# Nanobody mutants against a HigA2-like helix-turn-helix protein

The nanobody covers a surface of helices and adjoining loops on its target, a HigA2-like helix-turn-helix domain-containing protein from Rhizobiaceae. Leucines, a phenylalanine and a tryptophan lie there among small polar residues and exposed backbone.

Target sequence: MAKDPMLIGLIAKAHLYLEALTDGSGAAHTEVAKRLGVHGPDISRVLPMAFLSPRITEAILTGQQAADLTIAKLTRILGMPMSWQEQHALLSA

Starting nanobody: QLQLVESGGGLVQAGGSMRLSCAASRNYFLPLVGWHRQAPGKQRELVAKILMDETKYADSVKGRFTISRDNTKNTVYLQMNSLKVEDTAVYYCAALENPTMEVYWGQGTQVTVSS

Predicted starting complex, target first:
Amino acid sequence: MAKDPMLIGLIAKAHLYLEALTDGSGAAHTEVAKRLGVHGPDISRVLPMAFLSPRITEAILTGQQAADLTIAKLTRILGMPMSWQEQHALLSA
Amino acid sequence: QLQLVESGGGLVQAGGSMRLSCAASRNYFLPLVGWHRQAPGKQRELVAKILMDETKYADSVKGRFTISRDNTKNTVYLQMNSLKVEDTAVYYCAALENPTMEVYWGQGTQVTVSS
Repeated sequence: MAKDPMLIGLIAKAHLYLEALTDGSGAAHTEVAKRLGVHGPDISRVLPMAFLSPRITEAILTGQQAADLTIAKLTRILGMPMSWQEQHALLSA
Repeated sequence: QLQLVESGGGLVQAGGSMRLSCAASRNYFLPLVGWHRQAPGKQRELVAKILMDETKYADSVKGRFTISRDNTKNTVYLQMNSLKVEDTAVYYCAALENPTMEVYWGQGTQVTVSS
């Protein structure tokens, strides 16, 4: 598979947002959104991508993700409680 | 709305041990839980966290502190050993809740380490 710039961008944004929310300042989503120049609901929508396992993350960053890995699938899966091992069963090629 | 309640703080002599607990008010998936602390006149700093299956510690506490969680009790623990005067701070529990993606903080518990 080729690299998907949209997926890669979402992963990068998700980690940026996680860092900003957890830097110890106690900032709310709206305060973080203002600081980063983004819409507050976009933080909540994107943030789950930061909880992908390192293996799936690396696959996306290197263009080795499963052919059926879409943003819609990730949004649905990451909204559910699951471990990294469960992610591998559902999301790996 | 998720509520986090810290307990277990207090006064302890240097070299001693203490365990902090953080009870979460509901059994939702918490992909990120952790402990932060704020000493007088300093910024709040990360002490330890669990991100999914991975733990991370501040360099100043590695080897002395252990974070753990018991999902059956919705509780996060911080075991603090070999305590030093510089560990004196208010300790805050934090968690990120799925699916809301909101970060919640406890009210804090005071830990005072006397020499």

Every structure and effect on binding described here comes from computation, with nothing measured at the bench. Numbering runs sequentially along each chain, without an antibody scheme. Each mutant is compared with its parent, the best design so far.

1. Changing binder leucine 96 to threonine is predicted to be severely damaging. This CDR3 leucine rests against target Leu47 and Phe51, and the mutant cannot be placed reliably on the target. A shorter, more polar side chain probably covers that hydrophobic pair poorly.

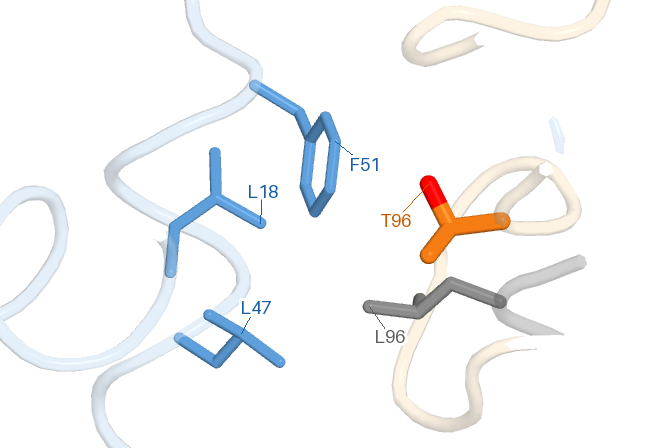
Leucine 96 to threonine near target Leu18, Leu47 and Phe51, with the old side chain gray, the new one orange and target residues blue. Each close-up shows one of several predicted models, with close polar atoms joined by dashes; a bond that most other predictions lack is treated as absent in the text.

2. Methionine 101 to valine, in CDR3, is predicted to be tolerated, with no real change, so the parent stays. Valine keeps target Ser44 and Leu47 but loses Pro48, Phe51 and the hydrogen bond from its own backbone to target His29. Binder Asn98 picks up target Phe51, which may compensate.

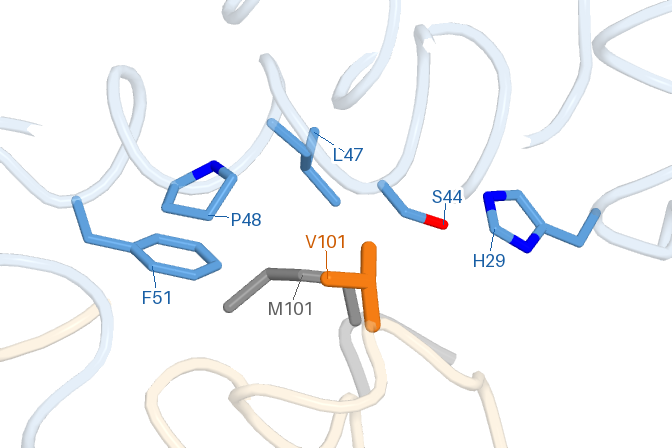
Methionine 101 to valine, with target His29, Ser44, Leu47, Pro48 and Phe51.

3. In CDR2, methionine 52 to aspartate is predicted to be highly damaging. Methionine lies against target Phe51, Ser83 and Trp84, whereas the mutant has no dependable docked position. A carboxylate would presumably shed water beside those aromatic rings for little return.

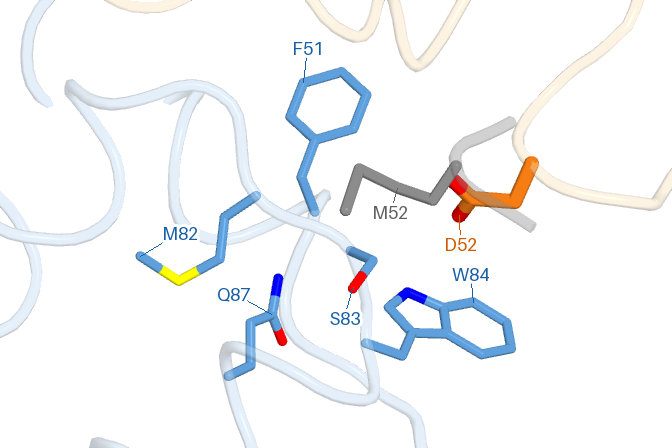
Methionine 52 to aspartate, with target Phe51, Ser83 and Trp84.

4. Leucine 51 to asparagine, also in CDR2, is predicted to be damaging. The binder's leucine touches target Leu18 and Phe51. Asparagine is similar in size, which points to polarity as the problem, though the mutant's placement is too uncertain to show new contacts.

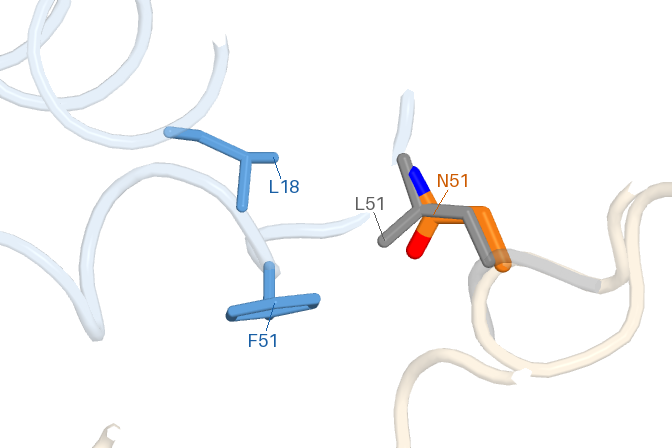
Binder leucine 51 to asparagine, beside target Leu18 and Phe51.

5. Aspartate 53 to glutamate is predicted to be strongly advantageous. Both CDR2 residues pack against target Trp84, but glutamate also hydrogen-bonds to its backbone. The extra methylene seems to supply the reach, outweighing the contacts lost between binder Met52 and target Ser83 and between binder Trp105 and target Gly26. This mutant becomes the parent.

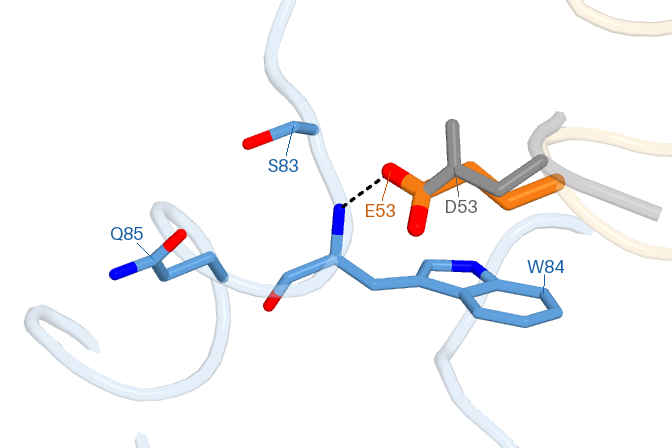
Aspartate 53 to glutamate, with target Ser83, Trp84 and Gln85.

6. For methionine 52 to arginine, the predicted effect is severely damaging. Arginine still touches target Phe51 and Trp84 and adds hydrogen bonds to the backbone of Phe51 and Met82. Other contacts shift, and binder His36 loses its bond to target Thr22. As with aspartate, burying a charge here probably costs too much.

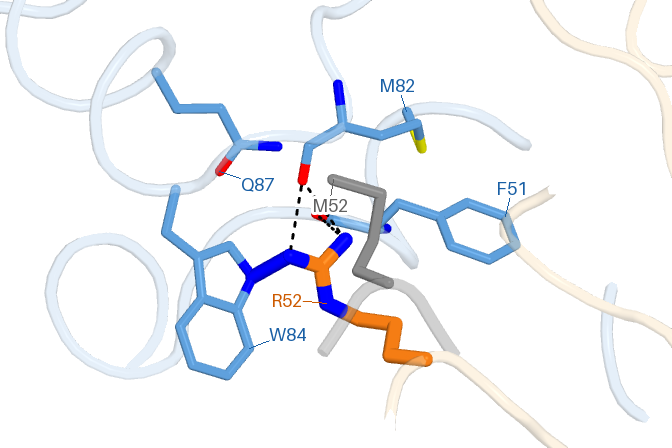
Methionine 52 to arginine, with target Phe51, Met82 and Trp84.

7. Proline 31 to glycine, in CDR1, is predicted to be very damaging. The proline ring sits against target Phe51, and without it no convincing complex emerges. Glycine removes packing surface and frees the backbone, and either could be responsible.

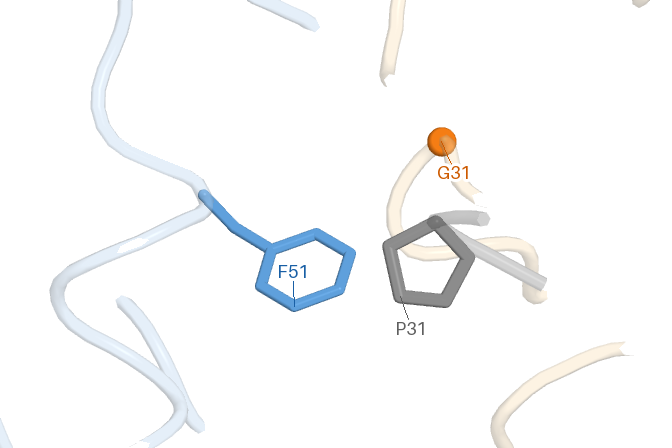
Proline 31 to glycine, beside target Phe51.

8. Changing asparagine 98 to histidine is predicted to be advantageous. This CDR3 position keeps its hydrogen bond to the backbone of target Leu78 and its contact with Gly79, while exchanging Phe51 for Met80 and Pro81. The ring plausibly covers that target loop better, although binder Leu96 slips off target Leu47. His98 is carried forward.

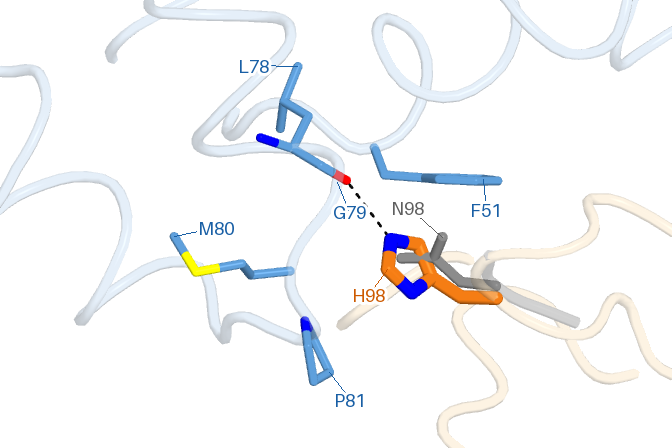
Asparagine 98 to histidine, with target Phe51 and Leu78 through Pro81.

9. Leucine 96 to aspartate is predicted to be severely damaging. Leucine contacts target Phe51 in this parent, and the mutant finds no trustworthy binding orientation. Together with the threonine result, this suggests a need for hydrophobic bulk here.

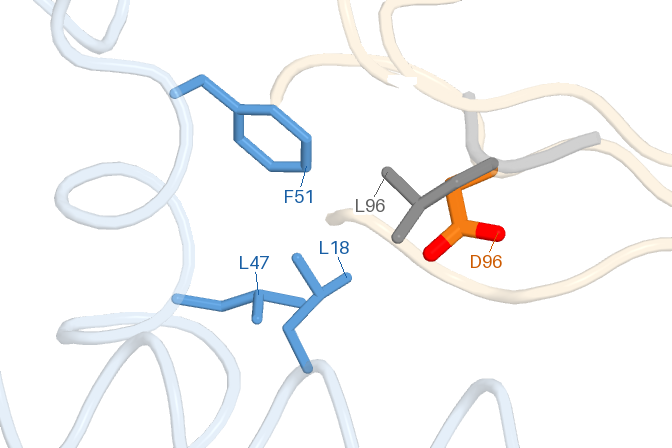
Leucine 96 to aspartate, with target Leu18, Leu47 and Phe51.

10. In CDR1, phenylalanine 29 to leucine is predicted to be damaging. Either side chain touches target Pro81, and binder Leu96 even regains target Leu47, so the contacts do not explain the loss. An aromatic face may simply stack better on proline.

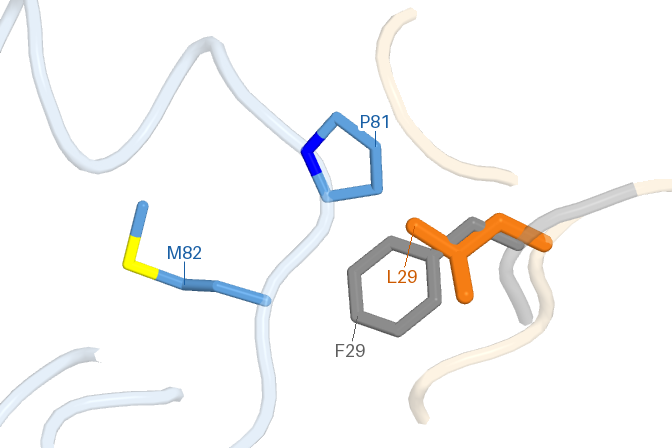
Phenylalanine 29 to leucine, beside target Pro81 and Met82.

11. Glutamate 53 to isoleucine is predicted to be highly damaging. Glutamate packs against target Trp84 and bonds to its backbone, while the mutant cannot be positioned with confidence. A hydrocarbon side chain cannot make that bond, which is a likely cause.

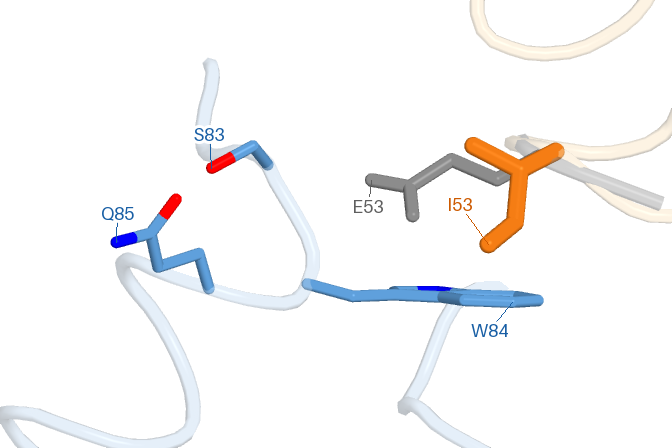
Glutamate 53 to isoleucine, laid onto the earlier design's pose, with target Ser83, Trp84 and Gln85.

12. The mutation of lysine 49 to leucine, in CDR2, is predicted to be damaging. Lysine has no persistent target contact, whereas leucine reaches target Thr22. Binder Leu32 meanwhile leaves Thr22 for target Phe51, and binder His36 meets target Gly24. The new contact may come at the price of displacing a better-placed neighbour.

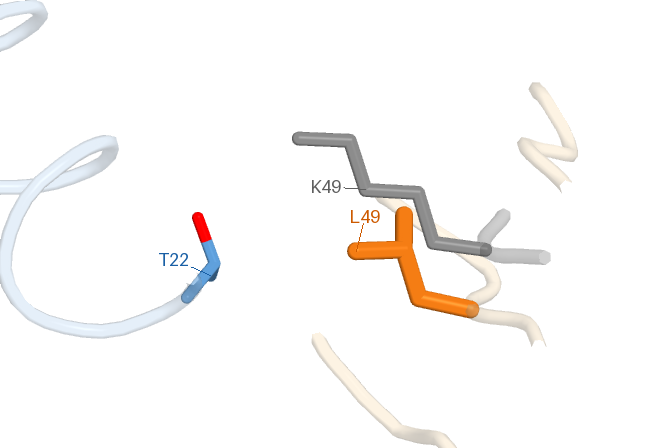
Lysine 49 to leucine, beside target Thr22.

13. Leucine 32 to glycine is predicted to be very damaging. This CDR1 leucine spans target Leu18 and Thr22, and glycine holds neither. Binder Leu51 also loses target Phe51, and binder Met101 loses target Ser44, suggesting that bulk here supports the surrounding interface.

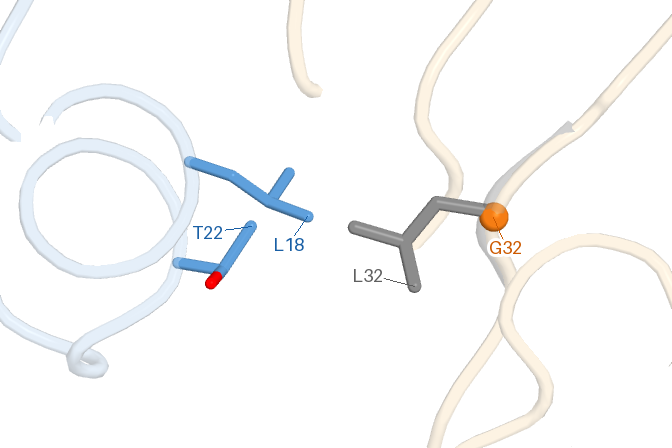
Leucine 32 to glycine, with target Leu18 and Thr22.

14. Leucine 32 to tyrosine is predicted to be advantageous. Tyrosine retains target Leu18 and Thr22, and binder Leu96 recovers target Leu47. Given the glycine result, the larger side chain probably fills this space more completely. Tyr32 joins the parent.

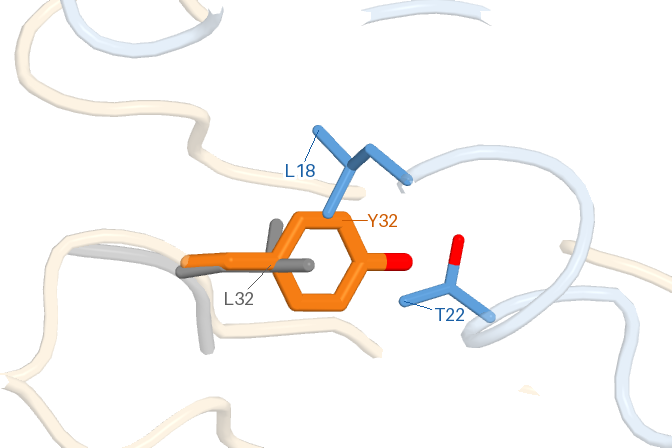
Leucine 32 to tyrosine, with target Leu18 and Thr22.

15. In CDR3, proline 99 to alanine is predicted to be advantageous, and it is kept. Proline only grazes target Gly79, and alanine makes no lasting contact. The benefit looks indirect: releasing the proline constraint may let the loop settle, since binder His98 now reaches target Phe51 and binder Glu102 reaches target His29.

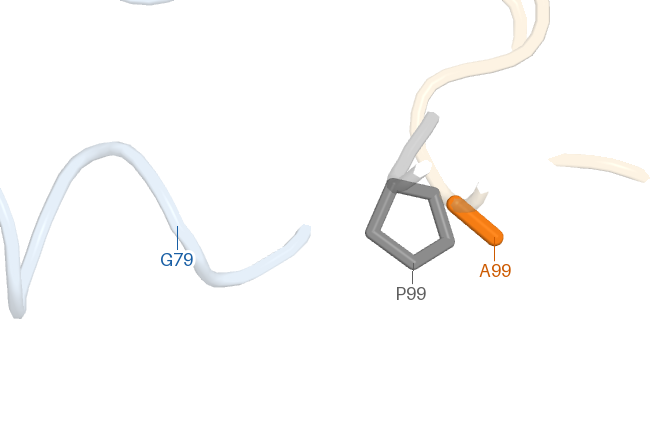
Proline 99 to alanine, near target Gly79.

16. Changing methionine 52 to glycine is predicted to be damaging. Packing against target Phe51, Ser83 and Trp84 dwindles to a brush with Trp84. Binder Glu53 loses its hydrogen bond, and binder His98 comes off target Phe51. Methionine apparently steadies its neighbours, though removing it costs less than either charge does in earlier parents.

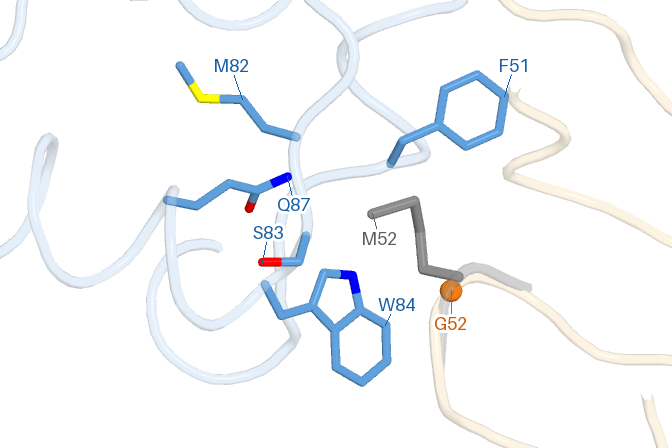
Methionine 52 to glycine, with target Phe51, Ser83 and Trp84.

17. Valine 103 to lysine, in CDR3, is predicted to be severely damaging. Valine rests on target Leu21 and Thr22. Lysine keeps Leu21 and bonds to the backbone of target Leu21 and Ala27, but binder Tyr32, Leu96 and Glu102 lose target Leu18, Phe51 and His29, respectively. Accommodating the long, charged chain seems to disrupt more valuable packing.

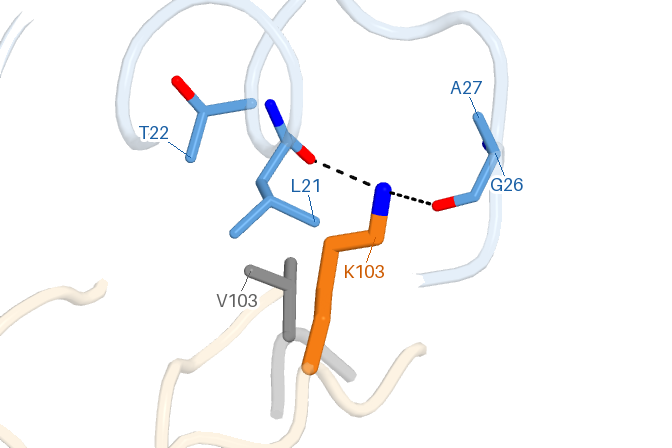
Valine 103 to lysine, with target Leu21, Thr22, Gly26 and Ala27.

18. For methionine 101 to aspartate, the predicted effect is damaging. The backbone hydrogen bond to target His29 and the contact with Leu47 survive, but target Ser44, Pro48 and Phe51 are lost. Since valine also sheds contacts and is tolerated, charge is a likelier culprit than shortness.

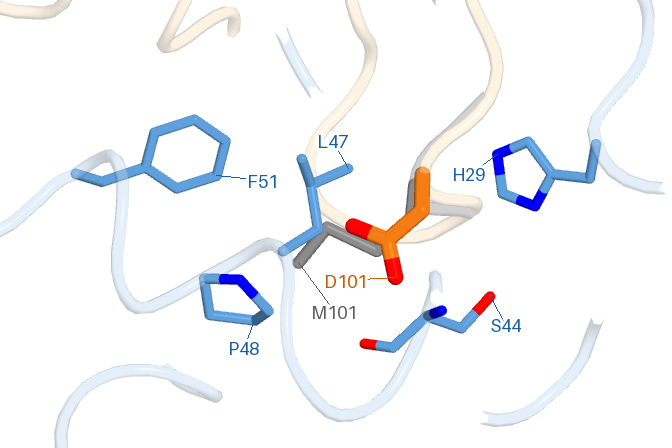
Methionine 101 to aspartate, with target His29, Ser44, Leu47, Pro48 and Phe51.

19. Glutamate 53 to isoleucine, now made in the current parent, is predicted to be highly damaging. Here isoleucine does lie against target Trp84, but the bond to its backbone is gone. Aspartate also offers packing alone, so that hydrogen bond best accounts for glutamate's advantage over both.

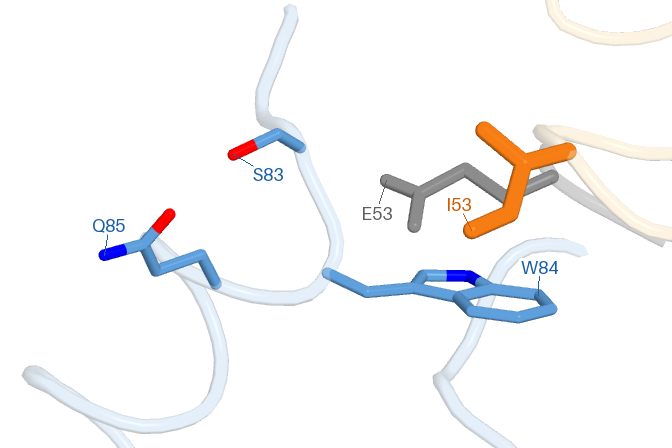
Glutamate 53 to isoleucine, with target Ser83, Trp84 and Gln85.

The best design overall combines leucine 32 to tyrosine, aspartate 53 to glutamate, asparagine 98 to histidine and proline 99 to alanine. Together these mutations are predicted to be strongly advantageous over the start, and the interface is modelled with confidence.

Final nanobody: QLQLVESGGGLVQAGGSMRLSCAASRNYFLPYVGWHRQAPGKQRELVAKILMEETKYADSVKGRFTISRDNTKNTVYLQMNSLKVEDTAVYYCAALEHATMEVYWGQGTQVTVSS

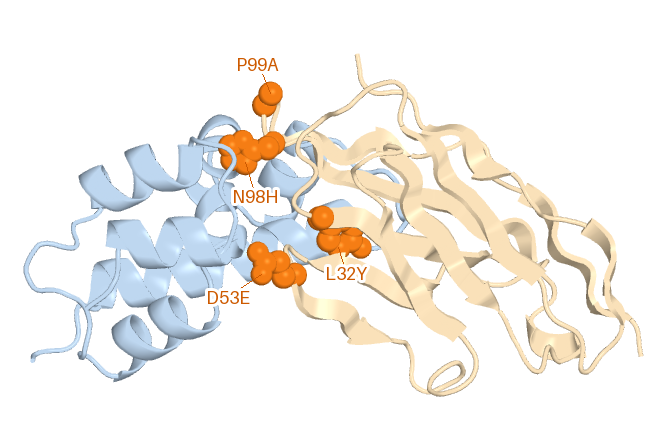
The final complex, with the target pale blue, the binder pale orange and side chains that differ from the start as orange spheres.

The predictions favor a hydrophobic core around target Phe51, built from binder Pro31, Leu51, Met52, Leu96 and Met101, with valine acceptable at 101. Around it they favor rings: binder Tyr32 against target Leu18 and Thr22, and binder Phe29 and His98 against the target loop carrying Pro81. Binder position 53 does best with glutamate, long enough to reach the backbone of target Trp84. In CDR3, alanine is preferred to proline at 99, and compact valine to lysine at 103.

They disfavor charged or small polar residues in the core, glycine at binder positions 31, 32 and 52, and leucine at 29 or 49. Extra hydrogen bonds are not enough by themselves: those that bring a charge into a hydrophobic site come with much weaker predicted binding.